# Fitting a minibinder to a sporulation protein A homolog

How does a small protein cover an oily patch while also satisfying the charges and backbone groups around it? That is the problem posed by this site on a Stage 0 sporulation protein A homolog from unclassified Clostridia, where leucines and isoleucines lie among acidic side chains and loops.

Target sequence, possibly a single domain: MEPRNVRVLVVDDQGGIRQLLQEILRSEDYDVKLASNGYEALGVIEGFNPHIIVIDMKMPGMNGLEVIREIKSRDIGHGVFIMMTAYGELEIVNEAASLGVKYYINKPFDIGDLLNLIKKIHSPDGSEKLNIS

Starting binder, 66 residues: MRRREERLRKIRRQRRYFPVFPRVLRRLRREAEENPEGEEEYRRDAEEVIEFLEAVLERLRRELAQ

The predicted pose of the binder on its target:
């Protein structure tokens, strides 16, 4: 799938990180939208229908895990999650895995590692098929 | 030998994206100068970008110092 047809949502309460990731992902031709909190993310998911959701675990209010639970509870969106975590958040990672989250990246991360993970997800030989036609 | 080659490839790949940081920082600085009402938010955003870059560089220092 061509990157310009891949929709990526970035969810992070840190505005600087959102700006950085948007610039990186757009330089690789991805179609990118941003959300600054979990409530905004839920609204964007319904309208944008992203293929990939890069989401920070720690956010004030509705955190990343709560967003994932809400998406599954409401049966909205079928995008593949990439969770951004801090080192040592093992309990949160285990809980996300029980909800079916397969892809994780620790902050701070190698930018190339994030991009390779995204390519792996939307390529024909990726570990997960995109559900959106 | 192969471990050194892998570290060098990682450094080269990371170097491809290094120009993104000053580009984002210049944009944030310009926005702060042009939009005084939002200056504090743009400054906070820039600090977050700098902190991310510092953490990436510290990790690379550790890899080189093994």
């Amino acid at each position: 799938m061509e990157p310009r047809n891949v929709r990526v949502l970035v969810v992070d309460d840190q505005g600087g990180i959102r700006q950085l990731l948007q610039e990186i992902l757009r330089s690789e031709d991805y179609d990118v939208k941003l959300a600054s909190n979990g409530y905004e993310a839920l609204g964007v998911i319904e309208g944008f229908n992203p293929h990939i959701i890069v989401i920070d675990m720690k956010m004030p209010g509705m955190n990343g895990l709560e967003v994932i639970r809400e998406i599954k509870s409401r049966d909205i969106g079928h995008g593949v999650f990439i969770m951004m975590t801090a080192y040592g958040e093992l309990e949160i990672v285990n809980e996300a895995a029980s909800l079916g989250v397969k892809y994780y990246i620790n902050k701070p991360f190698d930018i190339g590692d994030l991009l390779n993970l995204i390519k792996k997800i939307h390529s024909p030989d990726g570990s997960e098929k995109l559900n959106i036609s | 030998m192969r471990r050194r080659e892998e570290r060098l490839r990682k450094i080269r790949r990371q170097r491809r994206y290094f120009p993104v940081f000053p580009r984002v920082l210049r944009r944030l600085r310009r926005e702060a100068e042009e939009n005084p009402e939002g200056e504090e938010e743009y400054r906070r955003d820039a600090e977050e970008v700098i902190e991310f870059l510092e953490a990436v560089l510290e990790r690379l220092r550790r890899e080189l110092a093994q």

All structures and binding effects here come from computation, with no measurement behind them. Each mutant is built on and compared with the incumbent, the best design so far. Substitutions are always in the binder.

## The acidic rim and the hydrophobic patch

What does R16Y, in the binder's first helix, do?

Prediction: Computed affinity is essentially unchanged. Arg16 forms a salt bridge with target Glu28, which tyrosine only grazes, so that pairing seems dispensable.

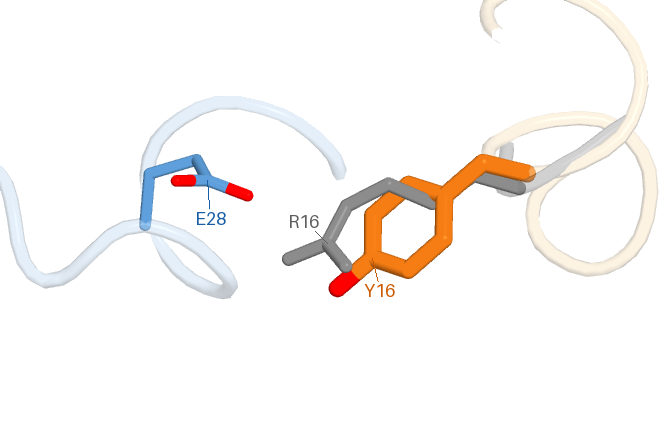
R16Y beside target Glu28, with the old side chain in gray, the new one in orange and the target in blue. Throughout, dashed lines are the polar contacts of just the one model drawn; the text counts only contacts that most of the models share.

What about K10D and R27N in the first helix, with V49I and F52W in the second?

Prediction: Modelled affinity is much lower. Asn27 loses arginine's hydrogen bond to target Gln19 and salt bridge to Glu23, while Asp10 brings negative charge near target Asp110. Ile49 and Trp52 preserve their predecessors' packing, so the charge changes are plausible culprits.

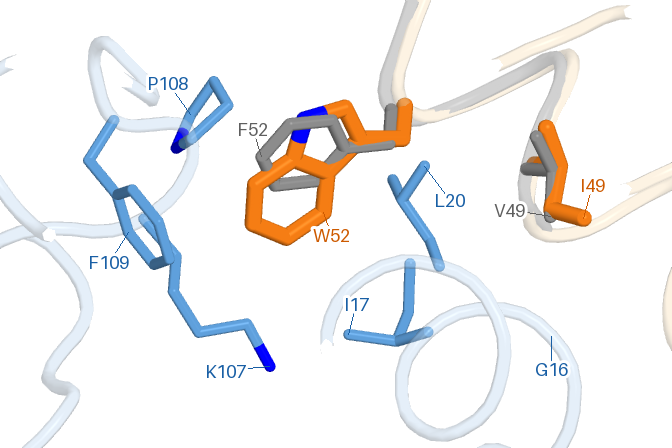
F52W and V49I with target Gly16, Ile17, Leu20 and Phe109.

How do R16A, F21L and R27K, all in the first helix, fare?

Prediction: The mutant underperforms in silico. Lys27 still binds target Gln19 and Glu23, though it approaches the positive Arg26 there. Ala16 drops the apparently optional salt bridge. Leu21 loses phenylalanine's packing against target Leu20 and Ile111, which may matter more.

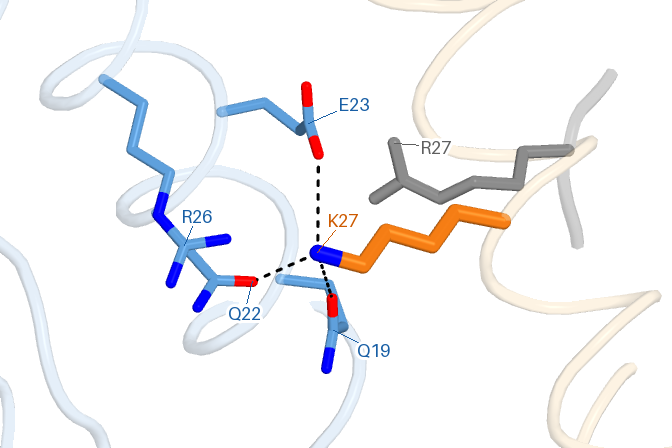
R27K among target Gln19, Gln22, Glu23 and Arg26.

What follows from A55F, in the second helix?

Prediction: Computed affinity is higher, making this the incumbent. Alanine reaches only target Pro108, whereas phenylalanine also covers Phe109. The added nonpolar burial probably outweighs lost hydrogen bonds from binder Glu48 and Arg59 to the target backbone.

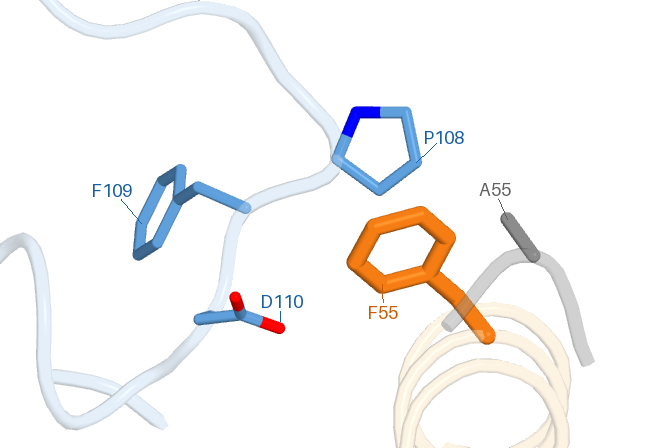
A55F beside target Pro108, Phe109 and Asp110.

How does the binder respond to L28I and E31D in the first helix, plus V49G and F52M in the second?

Prediction: The set is predicted to impair binding severely, and no reliable bound arrangement emerges. In the incumbent, Leu28 rests on target Gln19, Glu31 grazes it, Val49 covers target Gly16, and Phe52 meets target Leu20, Phe109 and Ile111. Glycine may destabilize the helix and methionine may fill the patch poorly, but neither is tested alone.

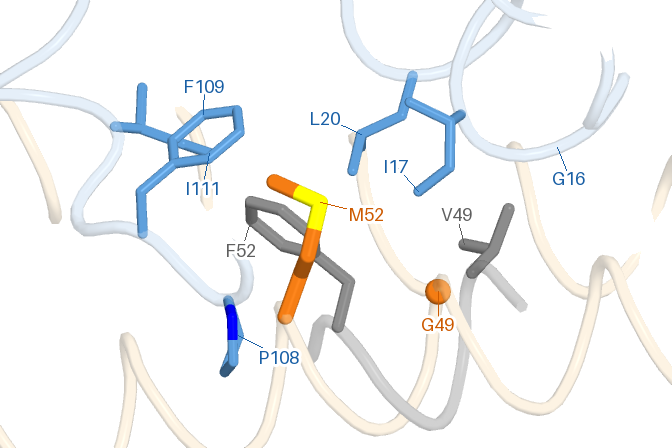
F52M and V49G with target Gly16, Leu20, Phe109 and Ile111.

## The edges of the first helix

What is the effect of R13L?

Prediction: The mutant ties with the incumbent in silico. Arg13 lies against target Gly112 and Leu115 and hydrogen-bonds to Asn116. Leucine merely brushes Gly112, suggesting that those contacts contribute little.

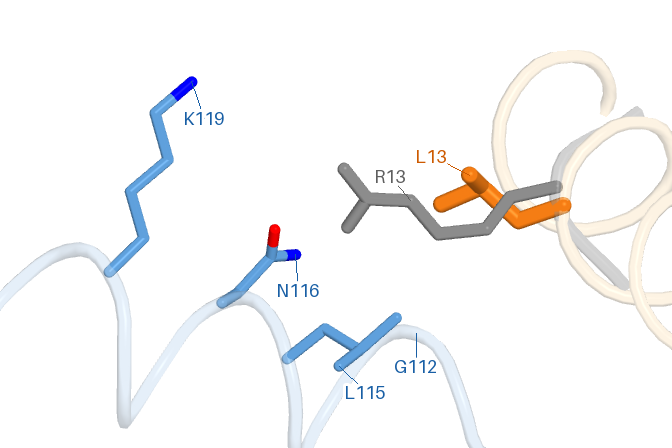
R13L near target Gly112, Leu115 and Asn116.

And E31W, toward the helix's other end?

Prediction: Modelled affinity holds steady, and the incumbent stays. Tryptophan rests on target Gln19, which glutamate hardly reaches. Covering a polar edge residue probably earns less than burying nonpolar surface.

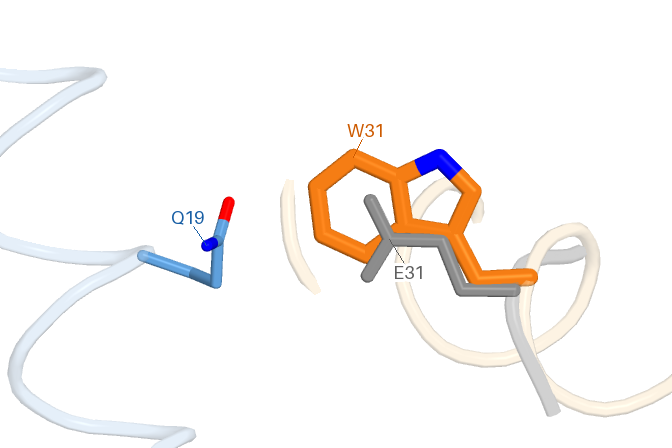
E31W beside target Gln19.

## The target's loops and neighboring helices

What comes of M1P at the binder's tip, with E48Q and V56N in the second helix?

Prediction: Together they are predicted to strengthen binding, and all are carried forward. Val56 only grazes target Ile111, but Asn56 packs against it and hydrogen-bonds to the backbone of Phe109 and Ile111. An amide suits exposed backbone because it both donates and accepts hydrogen bonds. Gln48 keeps glutamate's contacts and adds packing on target Gly16, while position 1 makes no lasting contact either way.

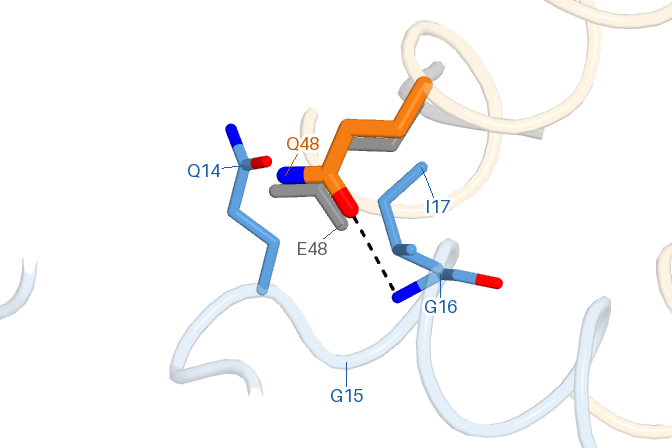
E48Q with target Gln14, Gly15, Gly16 and Ile17.

What happens with Q48E, F52A and F55R along the second helix?

Prediction: Affinity is lower in the model. Phe52 spans target Ile17, Leu20, Lys107, Pro108, Phe109 and Ile111, a surface alanine scarcely reaches. Arg55 gives up target Phe109 for a salt bridge to Asp110, and Glu48 pairs with target Lys107 but nears Asp12. New ion pairs apparently cannot replace the aromatic packing.

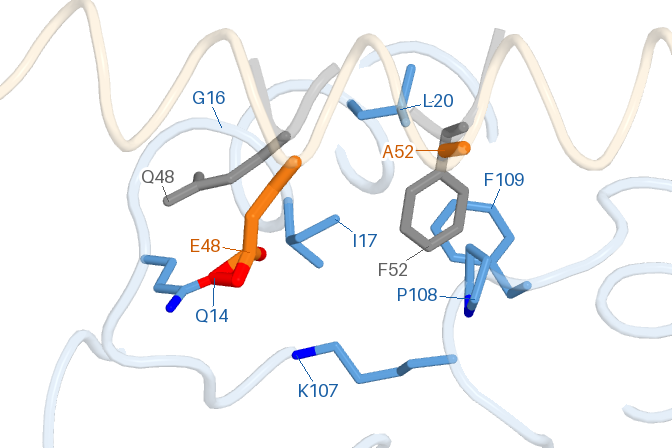
Q48E and F52A with target Gln14, Ile17, Leu20, Lys107 and Phe109.

Where do R23N and R27E in the first helix, with N56I and R59H in the second, lead?

Prediction: The mutant underperforms badly in silico. Positions 23 and 27 lose their salt bridges to target Glu23, and position 59 loses its bridge to target Asp110. Ile56 still touches target Ile111, but its side chain cannot hydrogen-bond to the backbone. Any of these losses could contribute.

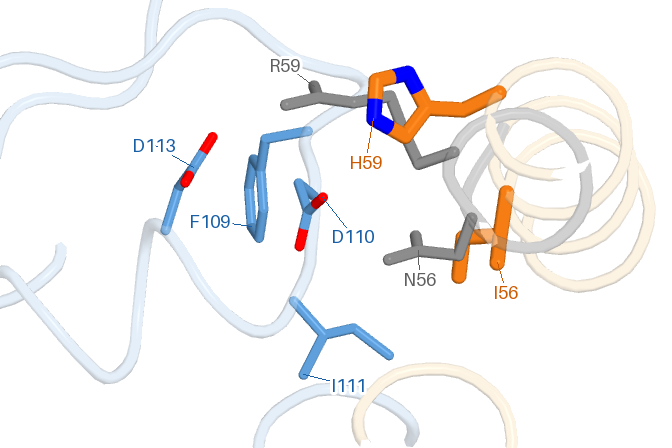
N56I and R59H near target Phe109, Asp110 and Ile111.

How about F21V in the first helix, with D45L and E51Q in the second?

Prediction: Computed affinity is far lower. Val21 barely reaches target Leu20, and Gln51 leaves target Pro108. Leu45 still touches target Gly15 but forfeits aspartate's hydrogen bond to the Gly16 backbone. Backbone amides at the start of a helix lack internal partners, so a polar acceptor probably suits this spot.

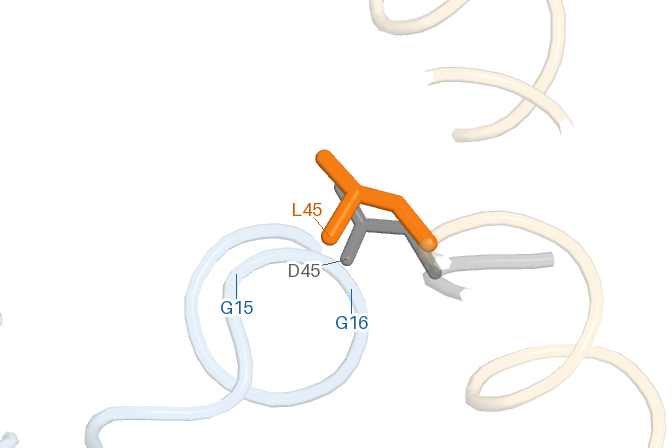
D45L beside target Gly15 and Gly16.

What do Y17L and R26A in the first helix, plus Q48E in the second, change?

Prediction: Modelled affinity is about the same, so none is adopted. Leu17 packs against target Ile111 as tyrosine does, binder position 26 has no stable contact, and Glu48 reproduces glutamine's contacts. This hints that V56N drives the earlier gain alongside E48Q, and that the aromatic losses drive the earlier drop alongside Q48E.

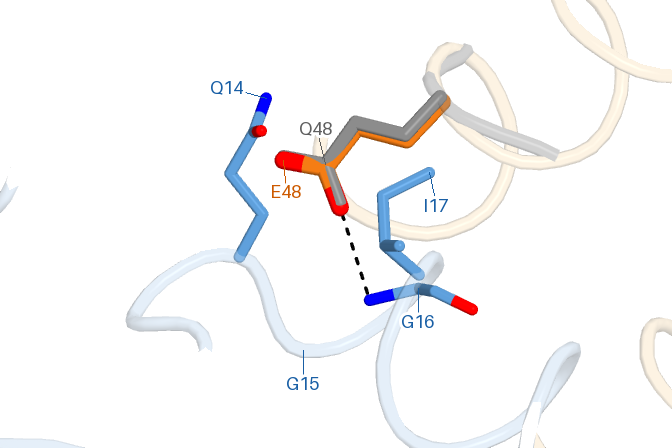
Q48E with target Gln14, Gly15, Gly16 and Ile17.

## Across the whole binding face

What results from F21I and R27D in the first helix, with N56K in the second?

Prediction: These are predicted to weaken binding sharply. Ile21 retains little contact with target Leu20, and Asp27 turns attraction to target Glu23 into likely repulsion. Lys56 exchanges asparagine's backbone hydrogen bonds for a salt bridge to target Asp110, which does not rescue the mutant.

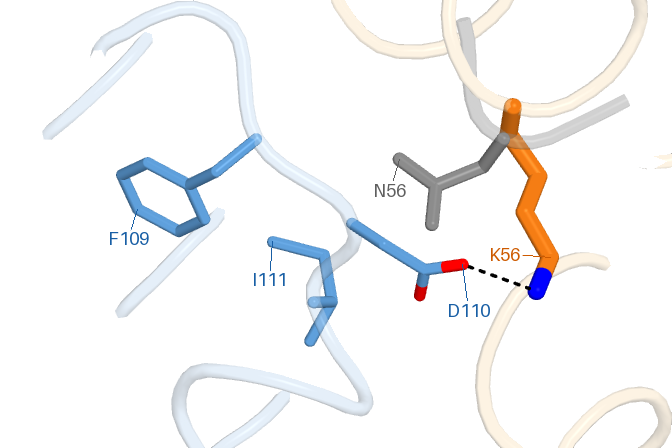
N56K beside target Phe109, Asp110 and Ile111.

How do V20I and F21H in the first helix combine with Y42F and F52A in the second?

Prediction: Affinity is much lower in silico. His21 loses target Leu20, and Ala52 only skims target Ile17 and Leu20. Ile20 keeps valine's contacts and position 42 stays off the interface, so uncovering the hydrophobic patch is the likeliest cause.

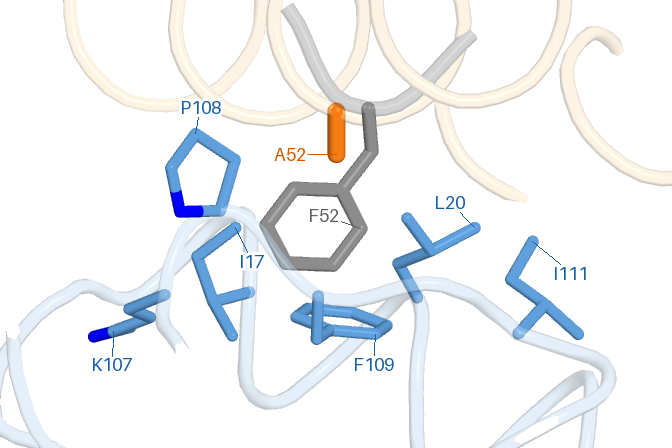
F52A facing target Ile17, Leu20, Pro108, Phe109 and Ile111.

What about L8A, Y17L and V20I in the first helix, with D45N in the second?

Prediction: This combination is predicted to improve binding and becomes the incumbent. Leu17 still meets target Ile111, Ile20 meets target Glu23 and Ile24, and Asn45 retains the hydrogen bond to the target's Gly16 backbone. Position 8 makes no steady contact. With every partner unchanged, the contacts do not explain the gain.

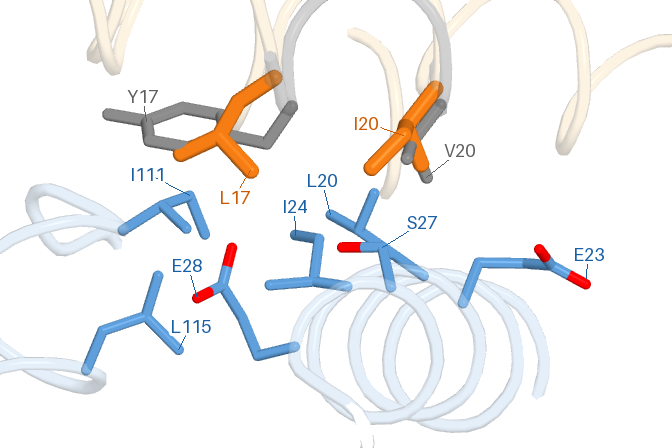
Y17L and V20I with target Glu23, Ile24 and Ile111.

What is the result of R23N and L28T in the first helix, with Q48I and R59K in the second?

Prediction: Modelled affinity falls steeply. Ile48 loses the hydrogen bond to the target's Gly16 backbone, which glutamine and glutamate can both make. Lys59 touches target Asp110 without arginine's salt bridge, Thr28 withdraws from target Gln19, and Asn23 loses a faint contact with target Glu23. The cost may be shared.

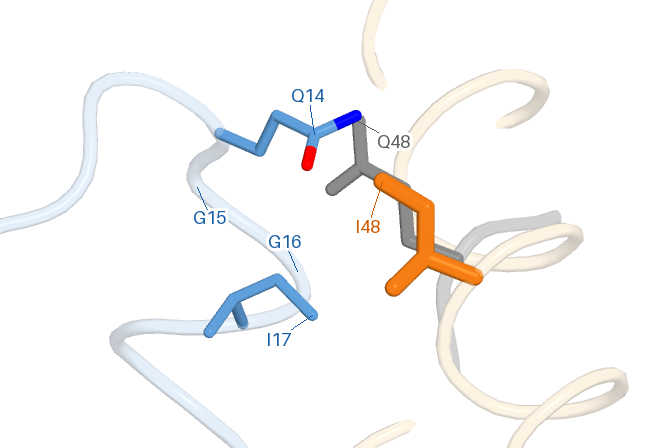
Q48I with target Gln14, Gly15, Gly16 and Ile17.

What does R13E, in the first helix, do?

Prediction: Computed affinity barely moves, and Arg13 stays. Glutamate loses the hydrogen bond to target Asn116 and only brushes Gly112 and Leu115. As with leucine, the position appears tolerant, even of reversed charge.

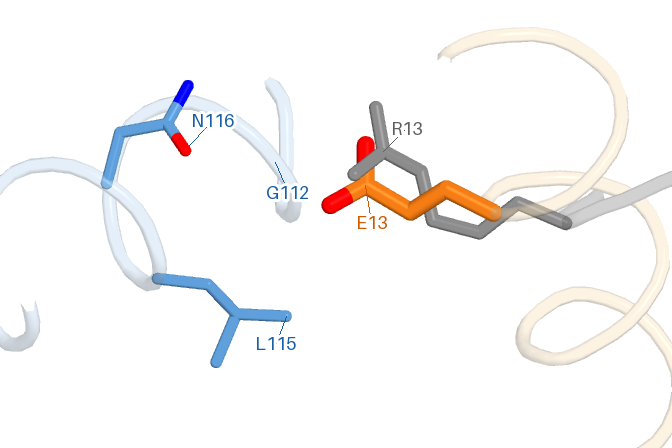
R13E near target Gly112, Leu115 and Asn116.

## What this target wants

The overall best design carries M1P, L8A, Y17L, V20I, D45N, E48Q, A55F and V56N. It has a confidently modelled interface and far outperforms the start in silico.

Final sequence: PRRREERARKIRRQRRLFPIFPRVLRRLRREAEENPEGEEEYRRNAEQVIEFLEFNLERLRRELAQ

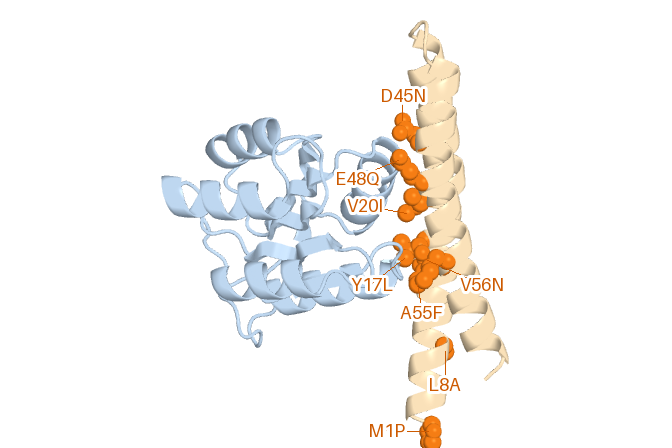
The final complex, with the target in pale blue, the binder in pale orange and side chains that differ from the start as orange spheres.

The predictions favor an aromatic center: binder Phe52 across the hydrophobic patch, Phe21 on target Leu20, and Phe55 over target Pro108 and Phe109. Of these, only Phe55 is supported by an isolated substitution.

Around that center, they favor polar side chains that meet the target's backbone: asparagine or aspartate at binder position 45, glutamine or glutamate at 48, and asparagine at 56. Binder Arg27 and Arg59 complement target Glu23 and Asp110, while binder positions 13, 16 and 31 appear flexible in what they accept.

Judging from combined substitutions, the changes to avoid are shrinking the central aromatics, placing an acid at position 27, and replacing the backbone-binding groups with hydrocarbon side chains.